# Shaping a minibinder against the oxidoreductase YuxK

One arginine stood out on the target, the putative DCC family thiol-disulfide oxidoreductase YuxK from Roseobacteraceae. It projected from a helix and was met by four side chains of a 69-residue minibinder. All structures and binding effects described here were computed, and none has been tested by experiment.

Target sequence: MTDKTEVLYNGDCPICSREVNQYARISAKQALPISYDDLADADRLADWGITQQDAAKRLHVRKSGVITSGIPAFILLWREIPQMRWLARLANLPVIHGAACALYDYVLAPLLYRLHVARQNRRAKDNI

Starting binder sequence: SPAIERAKERVRALAELYGPDDPEVQSMARDALRFFDEVDDVLAPEGNEALSELVAAVVLGFFFFFLNV

Here is the predicted structure of the unmutated complex.
């Protein structure tokens, strides 16, 4: 069996899901061993053992039983997609890698979580 | 936020330039505009224009990247 790469993403985030859907289309066309799990699917999220909070903050990738999150997870995913390997190499350059991690971890991840919470609050108002 | 509004105008302009009749380009533009509205709702109460500028640049960069893929 080919070692499968698993991706956990936030399907409620429009831009996140659009990005992942592009990766899923490429993966299907090329029969890449990559699966994509939506954190909104409670059974899939439970299988990861990651809190909804962490899953909403960062992309997670699981391969060979090892879970990686954030920019390192994107790099692992991009390496698996031939069209994206150049981006993985670029992101691994020392200055670019440091800047990308800082931006993602200190700016984007907290923002994405705040957006996720805001979406959940709107749903709670519509449906108690 | 002025930064978010400028970025939204750029998304609209790019969508018109790249594919005014292309459903996929228009769908990407709608998703980007919706995302900017959500970001503005979260960040506007804080009044941090520098953060808005940074987020606007990142999101606009993603939009431009996907237009060319």
């Amino acid at each position: 069996m080919t070692d499968k790469t698993e991706v956990l993403y936030n399907g409620d985030c429009p831009i996140c899901s659009r990005e992942v859907n592009q990766y899923a289309r490429i993966s299907a066309k090329q029969a890449l061993p990559i699966s994509y799990d939506d954190l909104a699917d409670a059974d899939r999220l439970a299988d990861w053992g990651i809190t909804q909070q962490d899953a909403a903050k960062r992309l997670h990738v699981r391969k060979s039983g090892v879970i990686t999150s954030g920019i390192p997870a994107f790099i692992l995913l991009w390496r698996e997609i031939p069209q994206m390997r150049w981006l993985a190499r670029l992101a691994n350059l020392p200055v670019i890698h440091g800047a990308a991690c800082a931006l993602y971890d200190y700016v984007l991840a907290p923002l994405l979580y705040r957006l996720h919470v805001a979406r959940q609050n709107r749903r709670a108002k519509d449906n108690i | 936020s002025p930064a978010i509004e400028r970025a939204k105008e750029r998304v609209r302009a790019l969508a018109e330039l790249y594919g005014p009749d292309d459903p996929e380009v228009q769908s990407m533009a709608r998703d980007a505009l919706r995302f900017f509205d959500e970001v503005d709702d979260v960040l506007a109460p804080e009044g941090n224009e520098a953060l808005s500028e940074l987020v606007a640049a990142v999101v606009l960069g993603f939009f431009f990247f996907f237009l060319n893929v």

That arginine, the target's Arg18, formed salt bridges with binder Glu24 and Asp31, hydrogen-bonded to binder Ser27 and lay against binder Met28. Nearby, the binder's second and third helices covered a hydrophobic patch that included the target's Ile15, Leu103, Leu111 and Leu115, bordered by its Arg114 and Arg119.

Each trial made one substitution in the incumbent, meaning the best binder so far, and was judged against it.

## Helix 2 and the target's arginines

In the first trial, changing valine 42 to phenylalanine was computed to be unfavorable. The valine had rested against the target's Arg114 and Leu115, with a backbone hydrogen bond to Arg114. The variant could not be placed reliably on the target, so it is only an inference that the ring was too bulky for this spot.

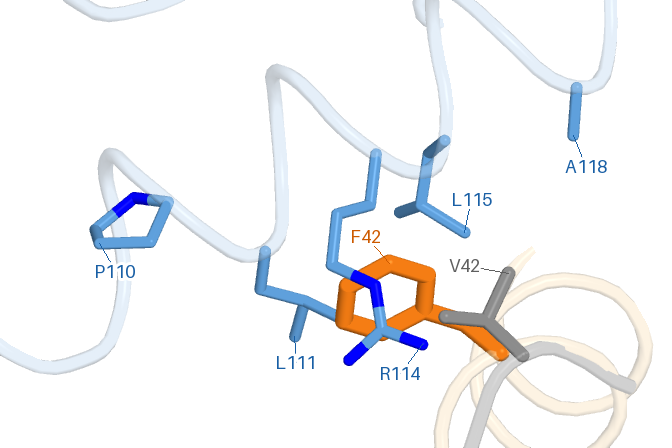
Valine 42 to phenylalanine, overlaid on the earlier pose, with the old side chain in gray, the new one in orange and target residues including Leu111, Arg114 and Leu115 in blue. In every panel, a dashed line is a polar contact in that particular model; some don't hold up in repeat predictions, and the text doesn't count them.

Serine 27 to glutamate left predicted binding about the same. The serine had hydrogen-bonded to the target's Arg18. A carboxylate could in principle add a salt bridge, but the modeled arrangement was too uncertain to show one, and the arginine already had two acidic partners.

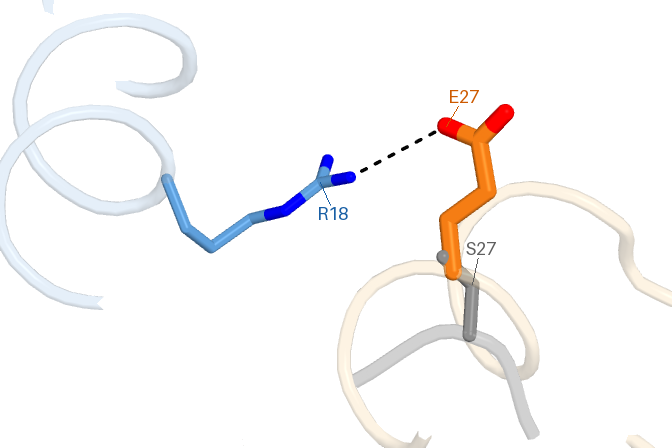
Serine 27 to glutamate, beside the target's Arg18.

Predicted binding was weaker after the substitution of glutamate 38 to serine. The glutamate had formed a salt bridge with the target's Arg119. No dependable structure emerged for the variant, but a short, neutral serine probably could not replace that charge pair.

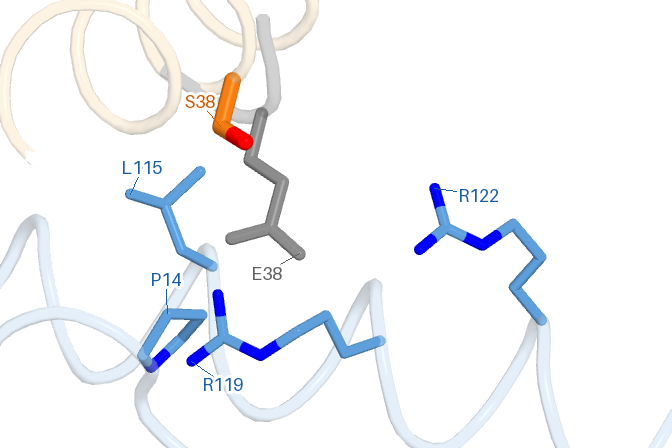
Glutamate 38 to serine, with the target's Pro14, Leu115, Arg119 and Arg122.

## The hydrophobic patch and its borders

On helix 3, valine 58 to leucine was computed to be neutral. The valine had touched the target's Leu103 and Leu108. Leucine kept the nonpolar character suited to those neighbors, though where its extra carbon went was unresolved.

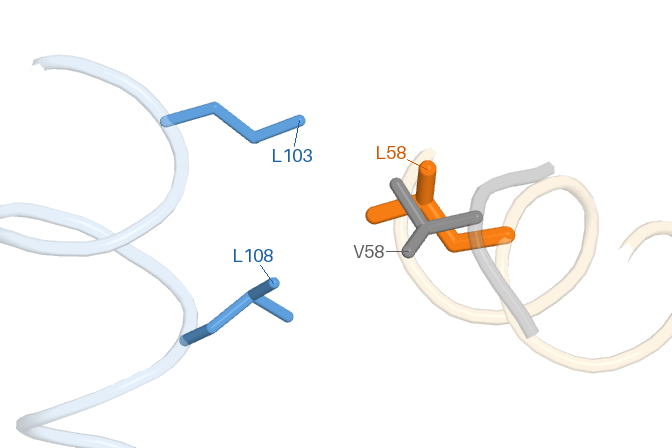
Valine 58 to leucine, near the target's Leu103 and Leu108.

Changing glutamate 38 to arginine was predicted to diminish binding. It put a positive charge where an acid had paired with the target's Arg119. The variant's placement was uncertain and repulsion may have contributed, but loss of the acid would explain both this result and the serine one.

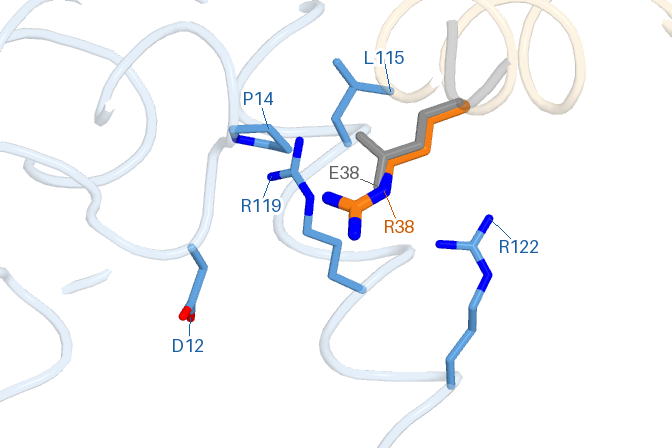
Glutamate 38 to arginine, overlaid on the earlier pose near the target's Asp12, Arg119 and Arg122.

Valine 59 to isoleucine made no appreciable difference to predicted binding. This helix 3 valine had only grazed the target's Ile15, and isoleucine found no lasting partner. Binder Phe35 also lost its contact with the target's Leu112, at no evident cost.

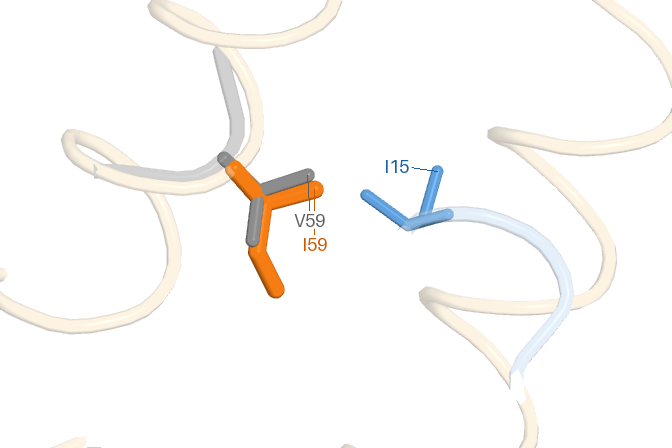
Valine 59 to isoleucine, with the target's Ile15.

Predicted binding held steady with serine 27 to alanine. Alanine lacks the hydroxyl that had bonded to the target's Arg18. The new geometry was unclear, but together with the glutamate trial this suggested that the serine's hydrogen bond contributed little.

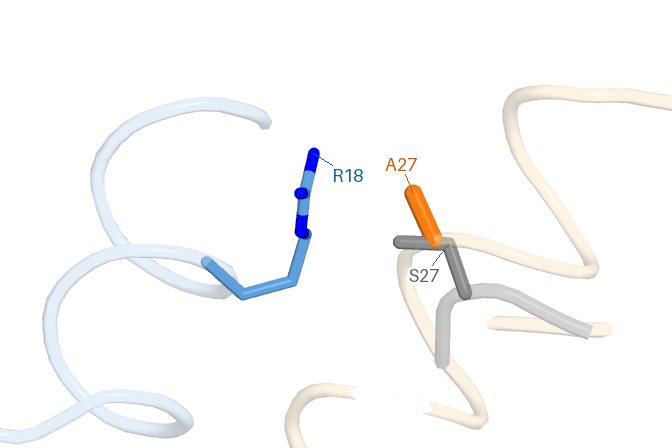
Serine 27 to alanine, next to the target's Arg18.

Leucine 43 to methionine was computed to have little effect. The leucine, on helix 2, had leaned on the target's Leu111. A flexible nonpolar side chain of similar size might do the same job, although no trustworthy model confirmed it.

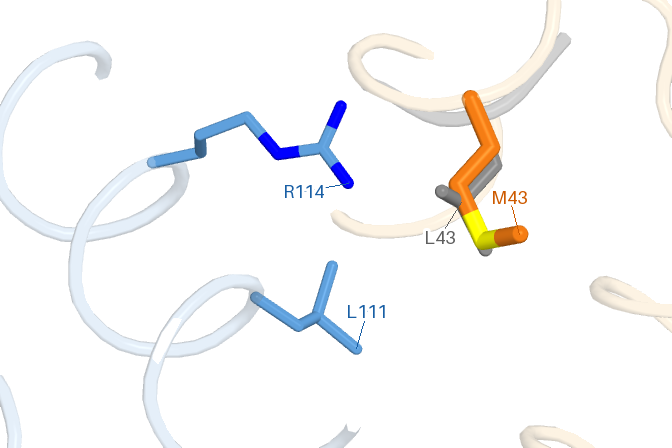
Leucine 43 to methionine, with the target's Leu111 and Arg114.

With methionine 28 to glutamine, predicted binding was essentially unchanged. Both side chains lay against the target's Arg18, so that contact apparently tolerated an amide as well as a thioether. The starting design remained the incumbent.

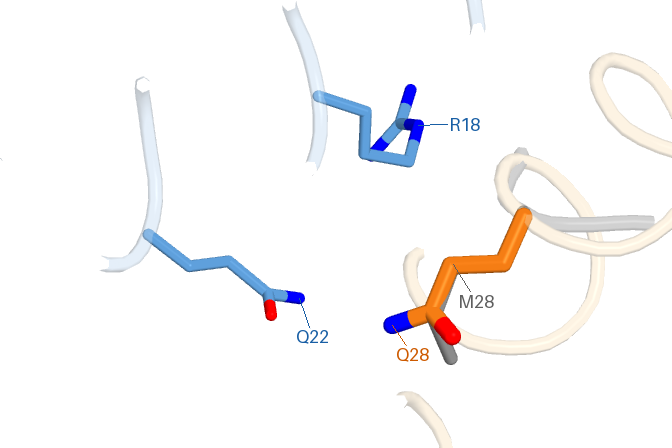
Methionine 28 to glutamine, near the target's Arg18 and Gln22.

## Helix 2 opposite the target's Ile15

Alanine 32 to tyrosine was predicted to boost binding greatly. The alanine had made no consistent contact with the target, whereas the tyrosine reached the target's Ile15. Its ring probably filled space that a methyl group left empty, burying more of the hydrophobic isoleucine. This variant became the incumbent.

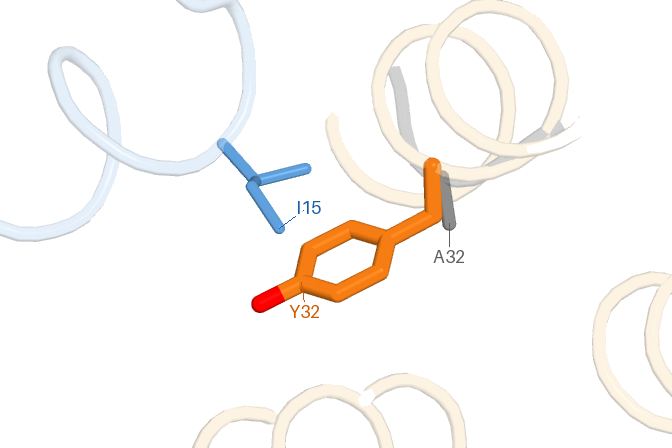
Alanine 32 to tyrosine, with the target's Ile15.

Phenylalanine 35 to aspartate was computed to be strongly unfavorable. The ring had nestled among the target's Cys13, Ile15, Leu112 and Leu115. Aspartate kept only Ile15 of these and formed a salt bridge with the target's Arg18, which lost its contacts with binder Ser27 and Met28. Binder Tyr32 left Ile15 for a hydrogen bond to the target's Glu19, and binder Phe66 picked up the target's Gln22 and Tyr23. The new contacts apparently could not pay for putting a charge in place of a ring on a hydrophobic surface, and Phe35 stayed.

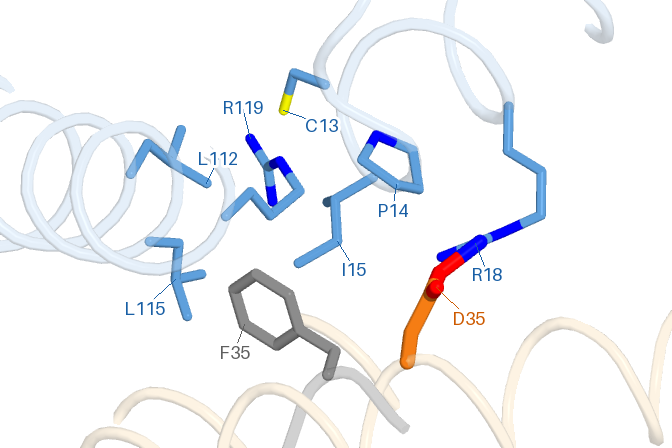
Phenylalanine 35 to aspartate, among target residues including Cys13, Ile15, Arg18, Leu112 and Leu115.

## The binder's C-terminal end

Predicted binding was stronger with valine 69 to glutamine. At the binder's last position, in a loop, valine had had no regular partner, and glutamine only brushed the target's Gln22. So light a touch hardly explains the gain, though a polar side chain may suit a chain end better. The substitution was carried forward alongside Tyr32.

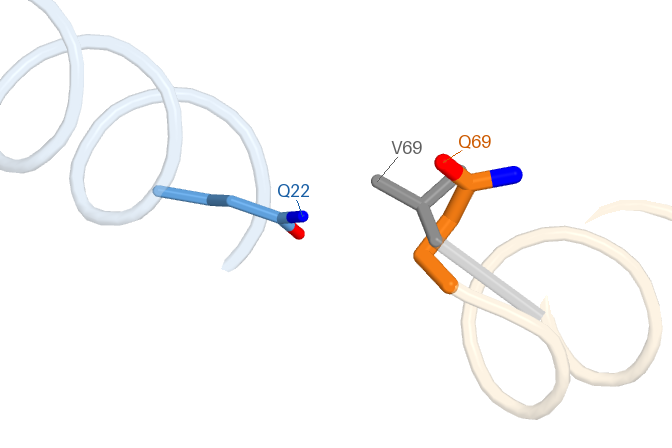
Valine 69 to glutamine, near the target's Gln22.

Phenylalanine 62 to histidine was computed to be favorable. The phenylalanine, on helix 3, had not steadily engaged the target. Histidine settled against the target's Ile15 and hydrogen-bonded to its Glu19, while binder Phe66 gained contact with the target's Gln22. A compact ring that can donate a hydrogen bond plausibly suited this boundary between nonpolar and acidic residues. His62 joined the incumbent.

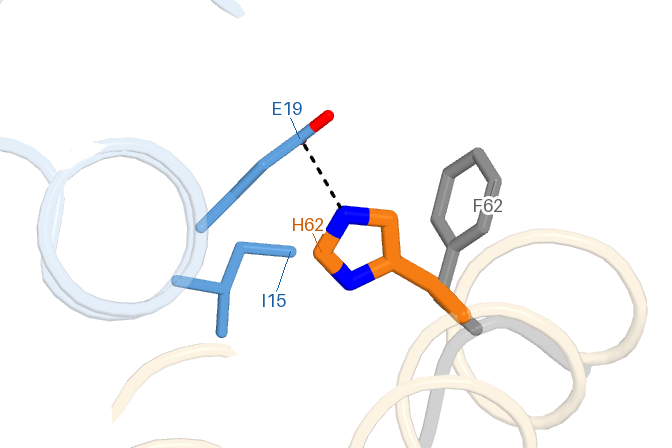
Phenylalanine 62 to histidine, with the target's Ile15 and Glu19.

Glutamine 69 to tyrosine was predicted to diminish binding. Where glutamine had skimmed the target's Gln22, tyrosine lay against the target's Ile26 and Met84. The added contacts did not account for the loss, but both valine and tyrosine are more hydrophobic than glutamine, consistent with a polar preference here. Gln69 was retained.

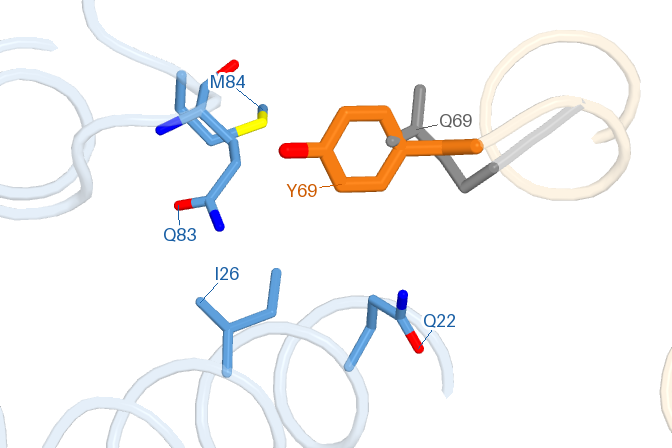
Glutamine 69 to tyrosine, with the target's Gln22, Ile26, Gln83 and Met84.

## Polar contacts on helices 2 and 3

Arginine 34 to tyrosine left predicted binding roughly where it was. The arginine, on helix 2, had made marginal contact with the target's Pro14. Tyrosine sat more fully on that proline and hydrogen-bonded to the target's Arg122. These contacts brought no clear benefit, and the substitution was not kept.

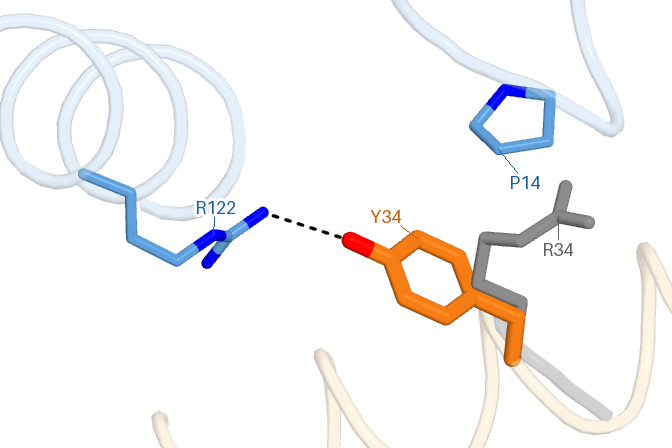
Arginine 34 to tyrosine, beside the target's Pro14 and Arg122.

Histidine 62 to arginine made predicted binding weaker. Like histidine, arginine touched the target's Ile15. It also hydrogen-bonded to that residue's backbone and lay along the target's Glu19, forming a salt bridge. The contacts alone did not explain the decline, which may reflect the cost of ordering and desolvating a long, charged side chain.

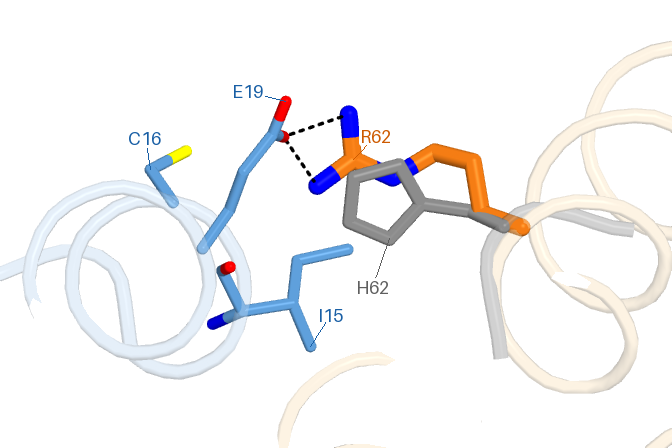
Histidine 62 to arginine, with the target's Ile15, Cys16 and Glu19.

Predicted binding was far weaker with glutamate 38 to valine. In the incumbent, the glutamate rested against the target's Arg119 and formed salt bridges with both it and Arg122. The variant's position on the target was uncertain, but valine, like serine and arginine, removed the negative charge, which was the likeliest shared cause.

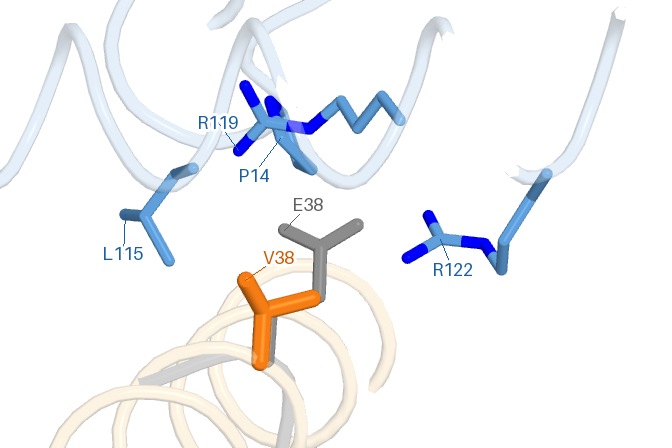
Glutamate 38 to valine, overlaid on the earlier pose with the target's Pro14, Leu115, Arg119 and Arg122.

Histidine 62 to glutamine was computed to be unfavorable. Glutamine preserved the hydrogen bond to the target's Glu19 but lost contact with the target's Ile15. Of the four residues compared here, only histidine engaged both partners with a compact, fairly rigid side chain, which may be why it stayed ahead.

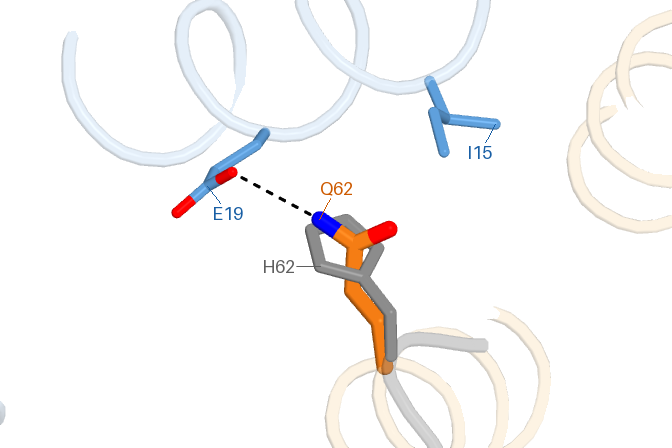
Histidine 62 to glutamine, near the target's Ile15 and Glu19.

## The whole interface

The best design overall carried three substitutions: alanine 32 to tyrosine, phenylalanine 62 to histidine and valine 69 to glutamine. Its predicted binding was far stronger than that of the starting design, and its interface was modeled with confidence.

Final binder sequence: SPAIERAKERVRALAELYGPDDPEVQSMARDYLRFFDEVDDVLAPEGNEALSELVAAVVLGHFFFFLNQ

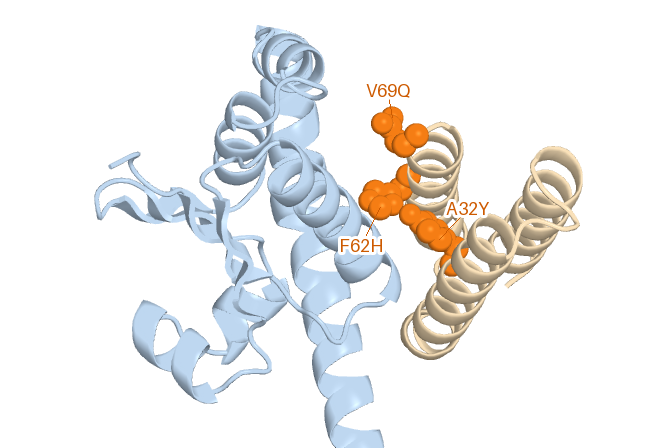
The final complex, with the target in pale blue, the binder in pale orange and the side chains that differ from the start as orange spheres.

The predictions favored a binder that surrounded the target's Ile15 with rings: Tyr32, Phe35, which also reached the target's Leu112 and Leu115, and His62, which also bonded to the target's Glu19. They favored an acid at binder position 38, facing the target's Arg119 and Arg122, along with a small nonpolar residue at position 42 and a polar glutamine at position 69. Binder positions 27, 28, 34, 43, 58 and 59 tolerated the alternatives tried. The salt bridges from binder Glu24 and Asp31 to the target's Arg18, and from binder Glu46 to the target's Arg114, were present in the final model but were never probed.

The changes to avoid, by these predictions, were above all aspartate in place of Phe35 and loss of the acid at position 38. Also disfavored were a bulky ring at position 42, a more hydrophobic residue at position 69 and a flexible polar replacement for His62, even one that showed more contacts in the model.